Interviewer: This site mixes greasy side chains with charged ones and exposed backbone, so a binder has to cover the first while finding partners for the rest. It belongs to a peptidase A2 domain-containing protein from the Patescibacteria group, and the binder is an antibody Fv.

Target: MKFPYLKQPNLLNPQQPWISRPIIPIRISHKNNSLNISALIDSGADFCLFHSEIGRRLDIEIEKGKTLKFFGIEGSPINAHLHLVKIQVIDIDHSVTIPIAFTESPGVVAILGQLGFFDNFRIKFEKDRNIIEVTPVKRK

Starting Fv: VH: QVQLVQSGAEVKKPGASVKVSCKASGYGFSNMIIHWVRQAPGQRPEWMGWILLANGATKYSQKFQDRVNLTRDTSASTVFMELINLRFEDTAIYYCIRPFAENPWGQGTLVTVSS VL: EIVLTQSPLSLPVTLGQPASISCRSSQDVDEDDPFNTFNWFQQRPGQSPRRLIYKISNRDSGVPDRFSGSGSGTDFTLRISRVEAEDIGVYYCMQTTWSGVTFGQGTRLEIK

The two are predicted to dock like this:
């Protein structure tokens, strides 16, 4: 399945007012709840990290997930809570259950990383053609 | 596909310090965890710690926590491993690693401690 | 602290024959924790380690199908169905957790 890159305003560099990001539409589900969101495909991310508000909208009890504890530069604790969540890339008839860490950290929305997402999908980035190709992979 | 490229070999005297860099070249760096591992000649690799590139969060091995400092430069997509008060047994190849990535290991940096 | 124990530490093998390497963890590998992964690495002489198997049984891209991984709980096995000359090197089991990484002692594979 092929998706275009999503153009976003580049507020950090006015000489380049737009930036194209590999953001794709996904359906995320938990029990009887589902939500369609846009998620960033990030090969430099080692795990999937979403804002906790997405999890709360799915009625996920965030704090009951395994706690991933880490500290920011100034020693402030930053926690994430790990949950297994079902996702479907929109227009691909293939659902997978992947680990997603949920965090209250501002600036995090929805990042798809190596653990979970890249384990289940082959991604071809063709930025010069404005194409992201997403293909489910068969795992044992 | 992110590639890990490390700084070149170092020769140091006992009591000095060394700072090895690991640059992540490629796409996407906000949620990257870089581990550091060393391998002395003829020995198994041993884990030293990790750093989260996005916010600088760290975890250290108990063995190295008093002598190792992991830092990052997000604008350059680079992490640094500093080891202080070097001893002869610190002679090893130092690797940066992304354990969950398909190509996990950097190319390695030989650090030689000799008088 | 997790300790990984490999057996054997030295494994001479005739070309074309199978080889089998065992690794035992001091603690159960919790497969329900996605950060708790059990892996196998190959290190050829003078080279960086190369991942062969991740998450117990998944072969990495470009790894020949003669390599397979299996196991559960505390006991894990790397199997080479037919040893080739290029397989000479040291094989490590490795366990990753959120708290860190642990390696086995290594198994030196040699051709008789």
């Amino acid at each position: 399945m092929k998706f275009p890159y999503l153009k976003q305003p580049n507020l950090l560099n006015p000489q380049q007012p737009w930036i194209s990001r590999p953001i794709i539409p996904i359906r995320i589900s938990h029990k009887n709840n589902s939500l369609n969101i846009s998620a960033l495909i990030d090969s430099g991310a080692d795990f999937c990290l979403f804002h906790s508000e997405i999890g709360r909208r799915l009625d996920i009890e965030i704090e009951k997930g395994k706690t991933l504890k880490f500290f920011g530069i100034e020693g402030s604790p930053i926690n994430a809570h790990l949950h297994l969540v079902k996702i479907q890339v929109i227009d691909i008839d293939h659902s997978v259950t992947i680990p997603i860490a949920f965090t209250e950290s501002p600036g995090v929305v929805a990042i798809l990383g190596q653990l979970g997402f890249f384990d289940n999908f082959r991604i071809k980035f063709e930025k010069d053609r404005n194409i992201i190709e997403v293909t489910p992979v068969k795992r044992k | 596909q992110v590639q890990l490229v490390q700084s070149g070999a170092e020769v140091k005297k006992p009591g000095a310090s060394v700072k090895v860099s690991c640059k992540a070249s490629g796409y996407g760096f906000s949620n990257m965890i870089i581990h550091w591992v060393r391998q002395a000649p003829g020995q198994r690799p041993e884990w030293m710690g990790w750093i989260l590139l996005a916010n600088g969060a760290t975890k250290y091995s108990q063995k190295f926590q008093d002598r190792v400092n992991l830092t990052r430069d997000t604008s350059a997509s680079t992490v640094f491993m500093e080891l202080i008060n070097l001893r002869f047994e610190d002679t090893a190849i130092y690797y940066c690693i992304r354990p969950f990535a398909e190509n996990p290991w950097g190319q390695g940096t030989l650090v030689t401690v000799s008088s | 602290e997790i300790v990984l124990t490999q057996s054997p530490l030295s494994l001479p093998v005739t070309l074309g024959q199978p080889a089998s390497i065992s690794c035992r963890s001091s603690q159960d590998v919790d497969e329900d924790d996605p950060f708790n992964t059990f892996n196998w690495f190959q290190q050829r002489p003078g080279q960086s380690p190369r991942r062969l198997i991740y998450k117990i049984s998944n072969r990495d891209s470009g790894v020949p199908d003669r390599f397979s991984g299996s196991g559960s709980g505390t006991d894990f096995t790397l199997r080479i169905s037919r040893v080739e000359a290029e397989d000479i090197g040291v094989y490590y089991c490795m366990q990753t957790t959120w708290s860190g990484v642990t390696f086995g002692q290594g198994t030196r594979l040699e051709i008789k």

How do they meet?

Designer: Every structure and binding change here is a computed prediction, with nothing measured in the lab. Binder residues carry HC or LC for heavy or light chain, numbered sequentially along each; unprefixed residues are the target's. HC R98 forms a salt bridge with D46, the first heavy-chain loop follows the backbone around G44, and LC F35 lies against a hydrophobic patch.

Interviewer: HC F100Y with LC Y54H/W98E binds about as well as the start. True or false?

Designer: False; it is predicted to bind far better and becomes the best design so far. LC E98 gives up tryptophan's packing on F47 and L68 but pairs with K66, keeping the hydrogen bond to K69's backbone. HC Y100 still meets L115, while LC H54 loses the bond to R139. An acid plausibly suits this lysine-bearing edge, though no swap is isolated.

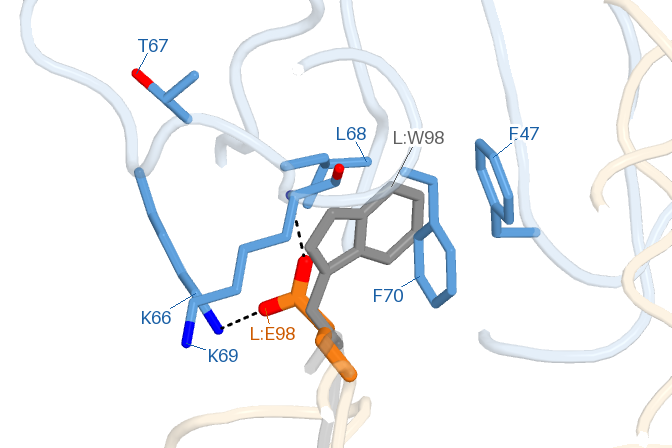
LC W98E near K66, K69 and F70, with the old side chain gray, the new orange and target residues blue. In every panel, a dashed line is a polar contact in that particular model; only those that persist from model to model count as bonds in the text.

Interviewer: Does HC I33T weaken or strengthen the grip?

Designer: It greatly weakens the predicted grip. Isoleucine rests against D46, F47 and F70, and the mutant cannot be placed reliably. Threonine is probably too small and polar for those rings.

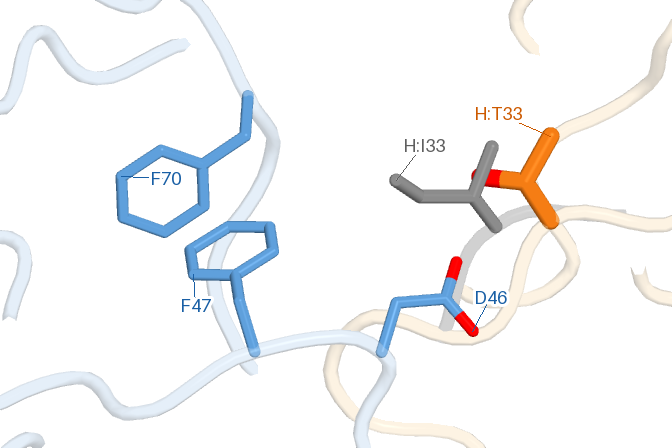
HC I33T beside D46, F47 and F70.

Interviewer: Suppose HC L52F/R98I/Y100S is present. Is this a poorer binder?

Designer: Yes, far poorer in the prediction, with no dependable pose. Beforehand, HC L52 touches F70 and F71, HC Y100 covers L115, and HC R98 bonds to D46 and the backbone of S43 and G44. Isoleucine cannot supply arginine's polar bonds, a plausible but unproven cause.

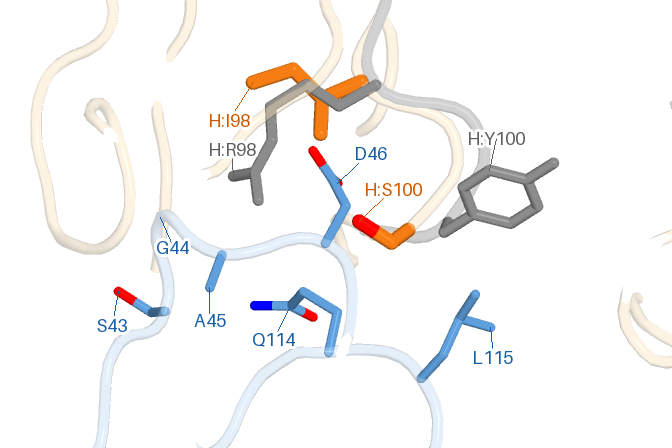
HC R98I/Y100S laid onto the earlier pose, near G44, D46 and L115.

Interviewer: After HC N31Q/W50Y with LC D33G, does it attach better?

Designer: No, it is expected to attach far less well, and its placement is uncertain. Glycine removes LC D33's charge partnership with K66, glutamine lengthens a residue fitted against A45, F47 and L49, and tyrosine shrinks the ring meeting F70. Any of these could matter.

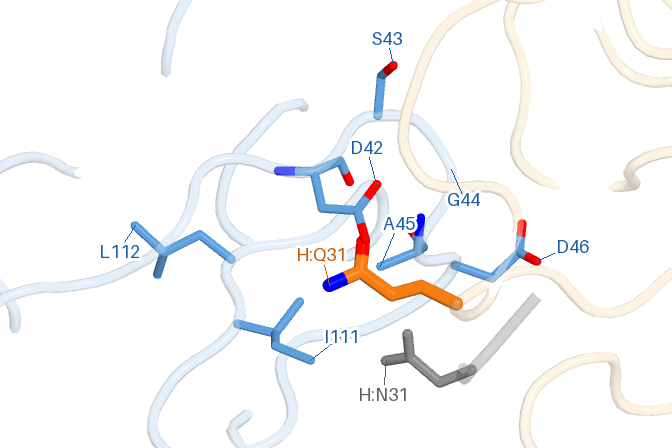
HC N31Q overlaid on the earlier pose, near G44, A45 and D46.

Interviewer: HC F29H/N55P/R98H matches the best design so far. True or false?

Designer: False; modelled binding is far worse, without a trustworthy complex. HC F29 only grazes D42, and HC N55 touches I73. Histidine, shorter than arginine and mostly neutral, probably replaces HC R98 poorly at D46, although proline may also distort its own loop.

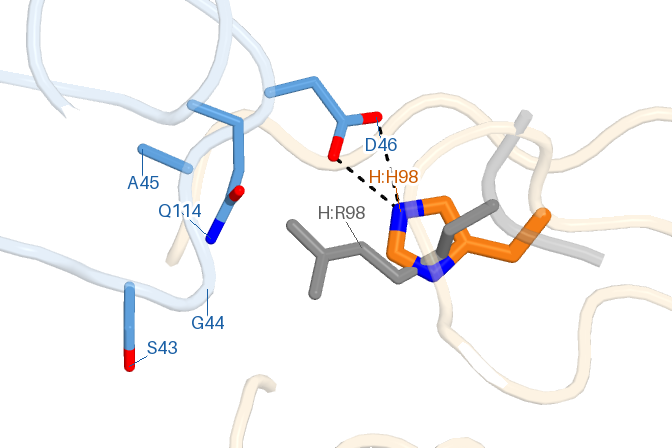
HC R98H near S43, G44 and D46.

Interviewer: Does HC Y27L/G28I/I33Y loosen or tighten the hold?

Designer: It sharply loosens the computed hold, leaving no clear arrangement. HC Y27 originally meets L40, HC G28 skims D42 and G44, and HC I33 fits against F47 and F70. Added bulk at the latter two positions may crowd the interface.

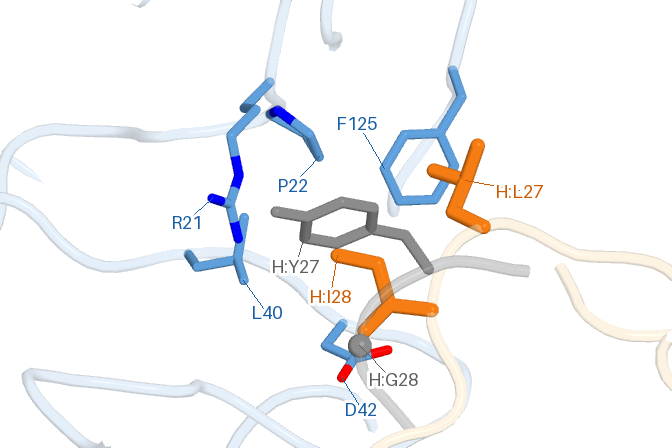
HC Y27L/G28I near P22, L40 and D42.

Interviewer: Suppose the swap is LC F35L. Does binding suffer?

Designer: Yes, the predicted loss is large. Phenylalanine reaches F47, L68, F70, L82 and L115, whereas leucine merely brushes K66, L68 and L115. Being hydrophobic is apparently insufficient; this patch seems to need the ring's breadth.

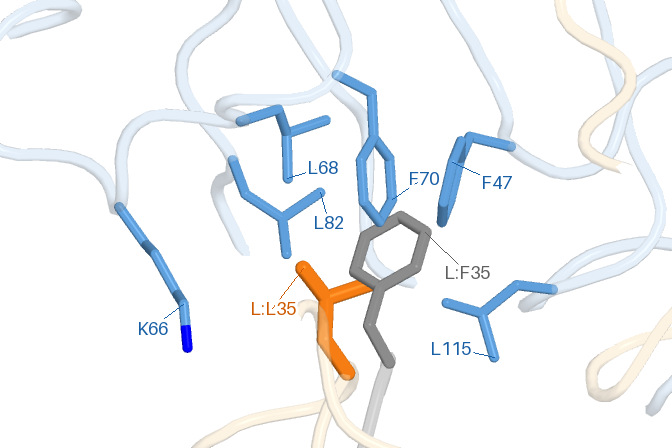
LC F35L among F47, L68, F70, L82 and L115.

Interviewer: Does HC S30D attach better than before?

Designer: No, far less well by prediction. Serine scarcely contacts I111, and the mutant has no reliable pose, so contacts explain little. Placing a charge beside a hydrophobic residue might be costly.

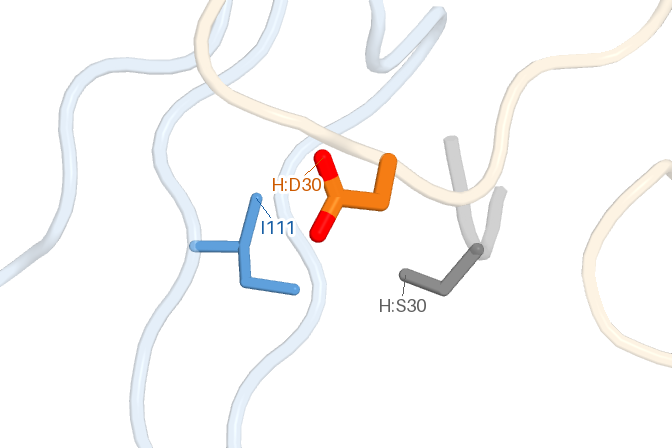
HC S30D superimposed on the earlier pose, beside I111.

Interviewer: HC L52F leaves binding about equal. True or false?

Designer: False; it is predicted to bind far better and is carried forward. Phenylalanine keeps leucine's contacts with F70 and F71 and adds F47, probably filling out an aromatic cluster. That suggests the earlier loss with this swap comes from its companions, HC R98I/Y100S.

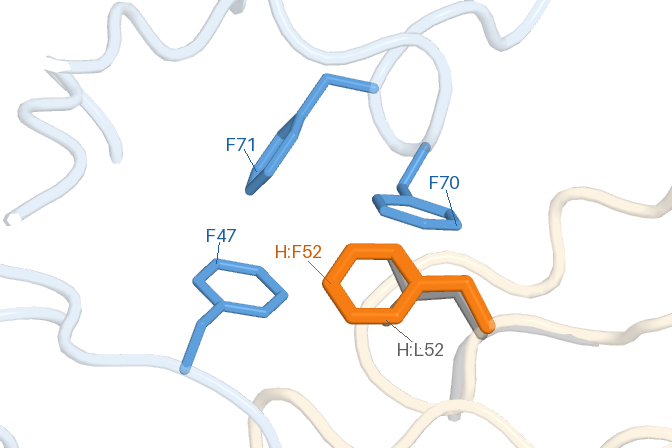
HC L52F beside F47, F70 and F71.

Interviewer: Is the grip weaker or stronger with HC M32H/I33Y/R98K?

Designer: Much weaker, as modelled, with no settled pose. HC M32 and HC R98 normally press on G44, and HC I33 on F47 and F70. Lysine retains the charge facing D46 but lacks arginine's spread of hydrogen-bond donors, and tyrosine may be oversized. Their effects cannot be separated.

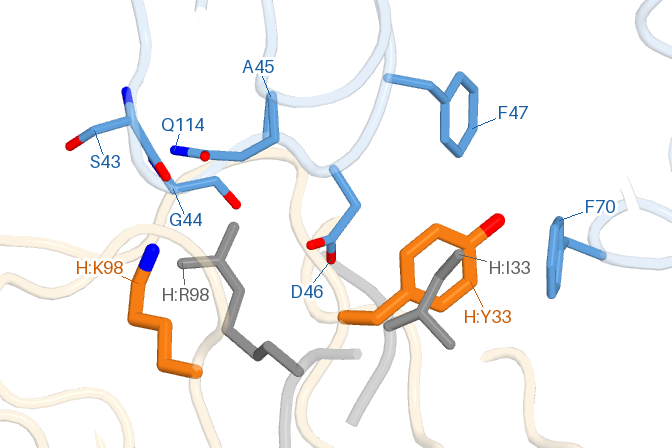
HC I33Y/R98K laid onto the earlier pose, near G44, D46, F47 and F70.

Interviewer: Suppose it carries HC F52G/A101L with LC S99R. Is it poorer?

Designer: Yes, it is expected to be far poorer, and its position is unresolved. Glycine strips the ring from the aromatic cluster, leucine adds bulk at Q114, and arginine puts a positive charge where serine bonds to K69. Each is a plausible liability.

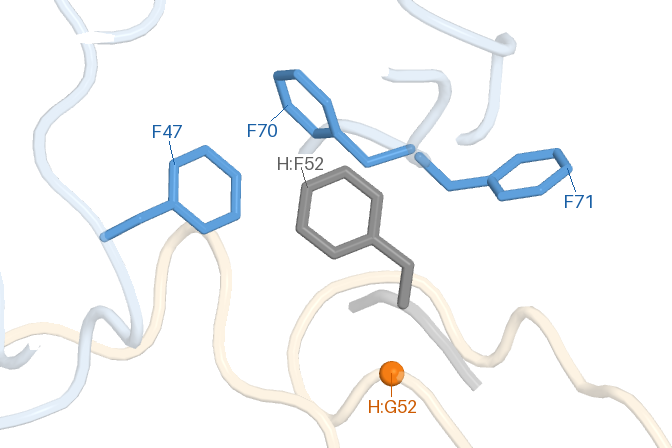
HC F52G beside F47, F70 and F71.

Interviewer: After HC G28S, is attachment better?

Designer: No, it is predicted to be about as before, so the swap is set aside. Serine turns glycine's glancing contact with D42 into a hydrogen bond, but HC N31 loses its bond to F47's backbone. These changes may cancel.

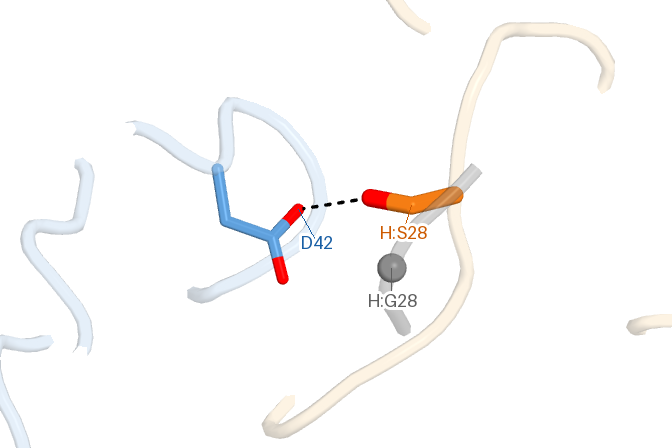
HC G28S beside D42.

Interviewer: HC Y27E and the best design so far bind about equally. True or false?

Designer: True in the prediction, and the best design so far stands. Tyrosine by now only skirts D42 and F125. Glutamate makes a salt bridge with K127, perhaps gaining little over its interactions with water.

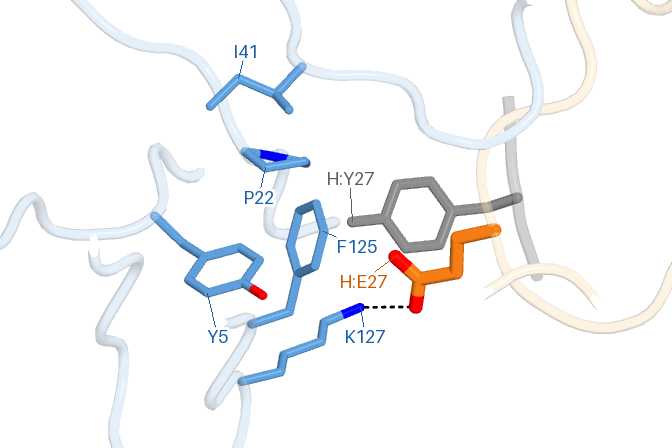
HC Y27E near P22, F125 and K127.

Interviewer: Does HC Y27E/G28S/N31A weaken or strengthen the grip?

Designer: It strengthens the computed grip, and all three swaps are kept. HC E27 now lies against P22, L40 and D42, with backbone hydrogen bonds to R21 and D42; HC S28 also has one to D42. HC A31 loses asparagine's bond to F47 but preserves its packing and backbone pairing with D46. The first two swaps are neutral singly, so alanine may let the loop resettle, but it is never tested alone.

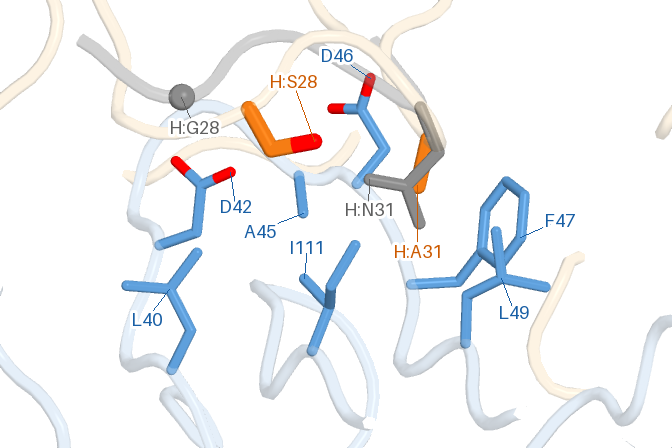
HC G28S/N31A near D42, A45, D46, F47 and L49.

Interviewer: Suppose HC A31N comes with LC E98W/V101F. Does binding decline?

Designer: Yes, steeply in the prediction, with no convincing complex. The reversions restore the larger asparagine and remove the acid facing K66. LC V101 has no consistent target contact, so phenylalanine there might act indirectly. No single swap can be blamed.

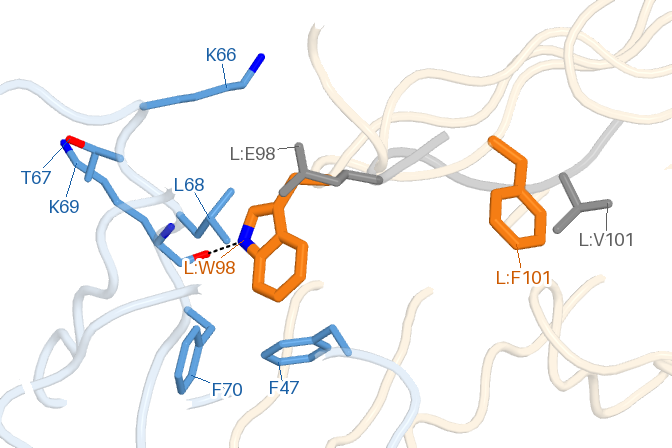
LC E98W/V101F near K66, K69 and F70.

Interviewer: With HC E27Y/N55D/A101S, does it attach better?

Designer: No, modelled attachment is far worse and the pose doubtful. Tyrosine may disturb the fit HC E27 has around D42. Aspartate lacks the amide donor with which HC N55 probably bonds to F70's backbone, and serine adds polarity against Q114. The cause remains open.

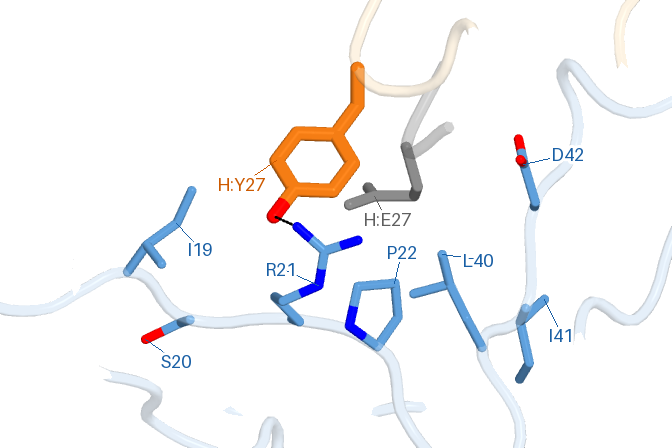
HC E27Y near R21, P22, L40 and D42.

Interviewer: HC S28G/F52I/R98K equals the best design so far. True or false?

Designer: False; predicted binding is far worse. Glycine loses the bond to D42, and neighbouring HC E27 leaves P22 and L40. Isoleucine retains only F70 from the aromatic cluster. Lysine keeps the D46 salt bridge and G44 bond but misses S43. The damage may be shared.

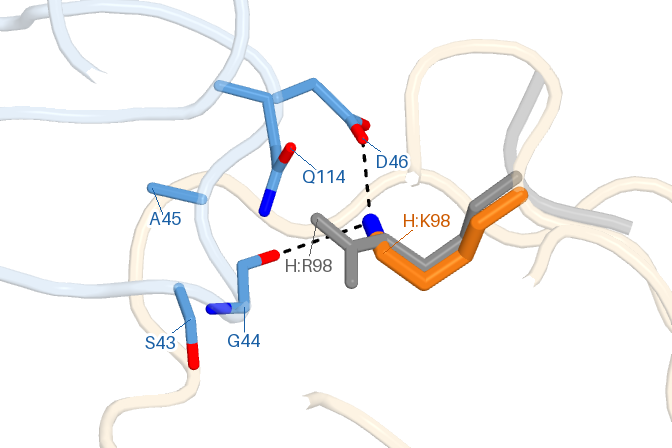
HC R98K near S43, G44 and D46.

Interviewer: Which design is best overall?

Designer: The one carrying HC Y27E/G28S/N31A/L52F/F100Y and LC Y54H/W98E. It is predicted to bind far better than the start, with a confidently modelled interface.

Final Fv: VH: QVQLVQSGAEVKKPGASVKVSCKASGESFSAMIIHWVRQAPGQRPEWMGWIFLANGATKYSQKFQDRVNLTRDTSASTVFMELINLRFEDTAIYYCIRPYAENPWGQGTLVTVSS VL: EIVLTQSPLSLPVTLGQPASISCRSSQDVDEDDPFNTFNWFQQRPGQSPRRLIHKISNRDSGVPDRFSGSGSGTDFTLRISRVEAEDIGVYYCMQTTESGVTFGQGTRLEIK

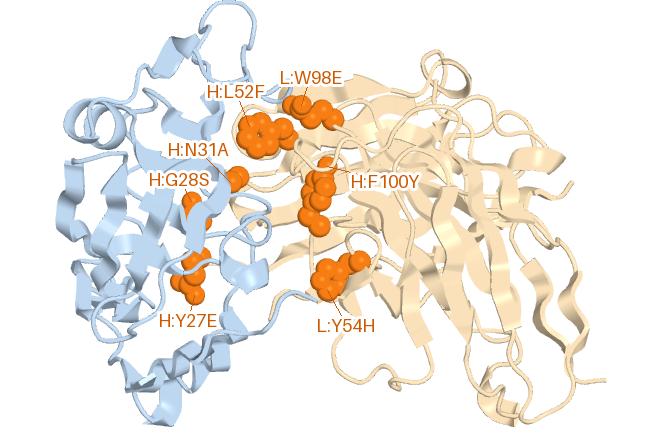
The final complex, target pale blue and binder pale orange, with side chains that differ from the start as orange spheres.

Interviewer: What does this target want from a binder?

Designer: The predictions favor phenylalanine at HC 52 and LC 35 and isoleucine at HC 33, all gathered around F47 and F70. Single swaps support each.

Combined swaps give more tentative support to arginine at HC 98 for D46 and the adjacent backbone, and to acids at LC 33 and LC 98 for K66. They also favor HC E27, HC S28 and HC A31 as a set, following the target from L40 to L49.

The predictions argue against shrinking those hydrophobic anchors, placing aspartate at HC 30 and, less certainly, replacing HC R98 or enlarging HC I33. An extra hydrogen bond or salt bridge alone need not help; the favored designs pair their polar groups while keeping the aromatic patch covered.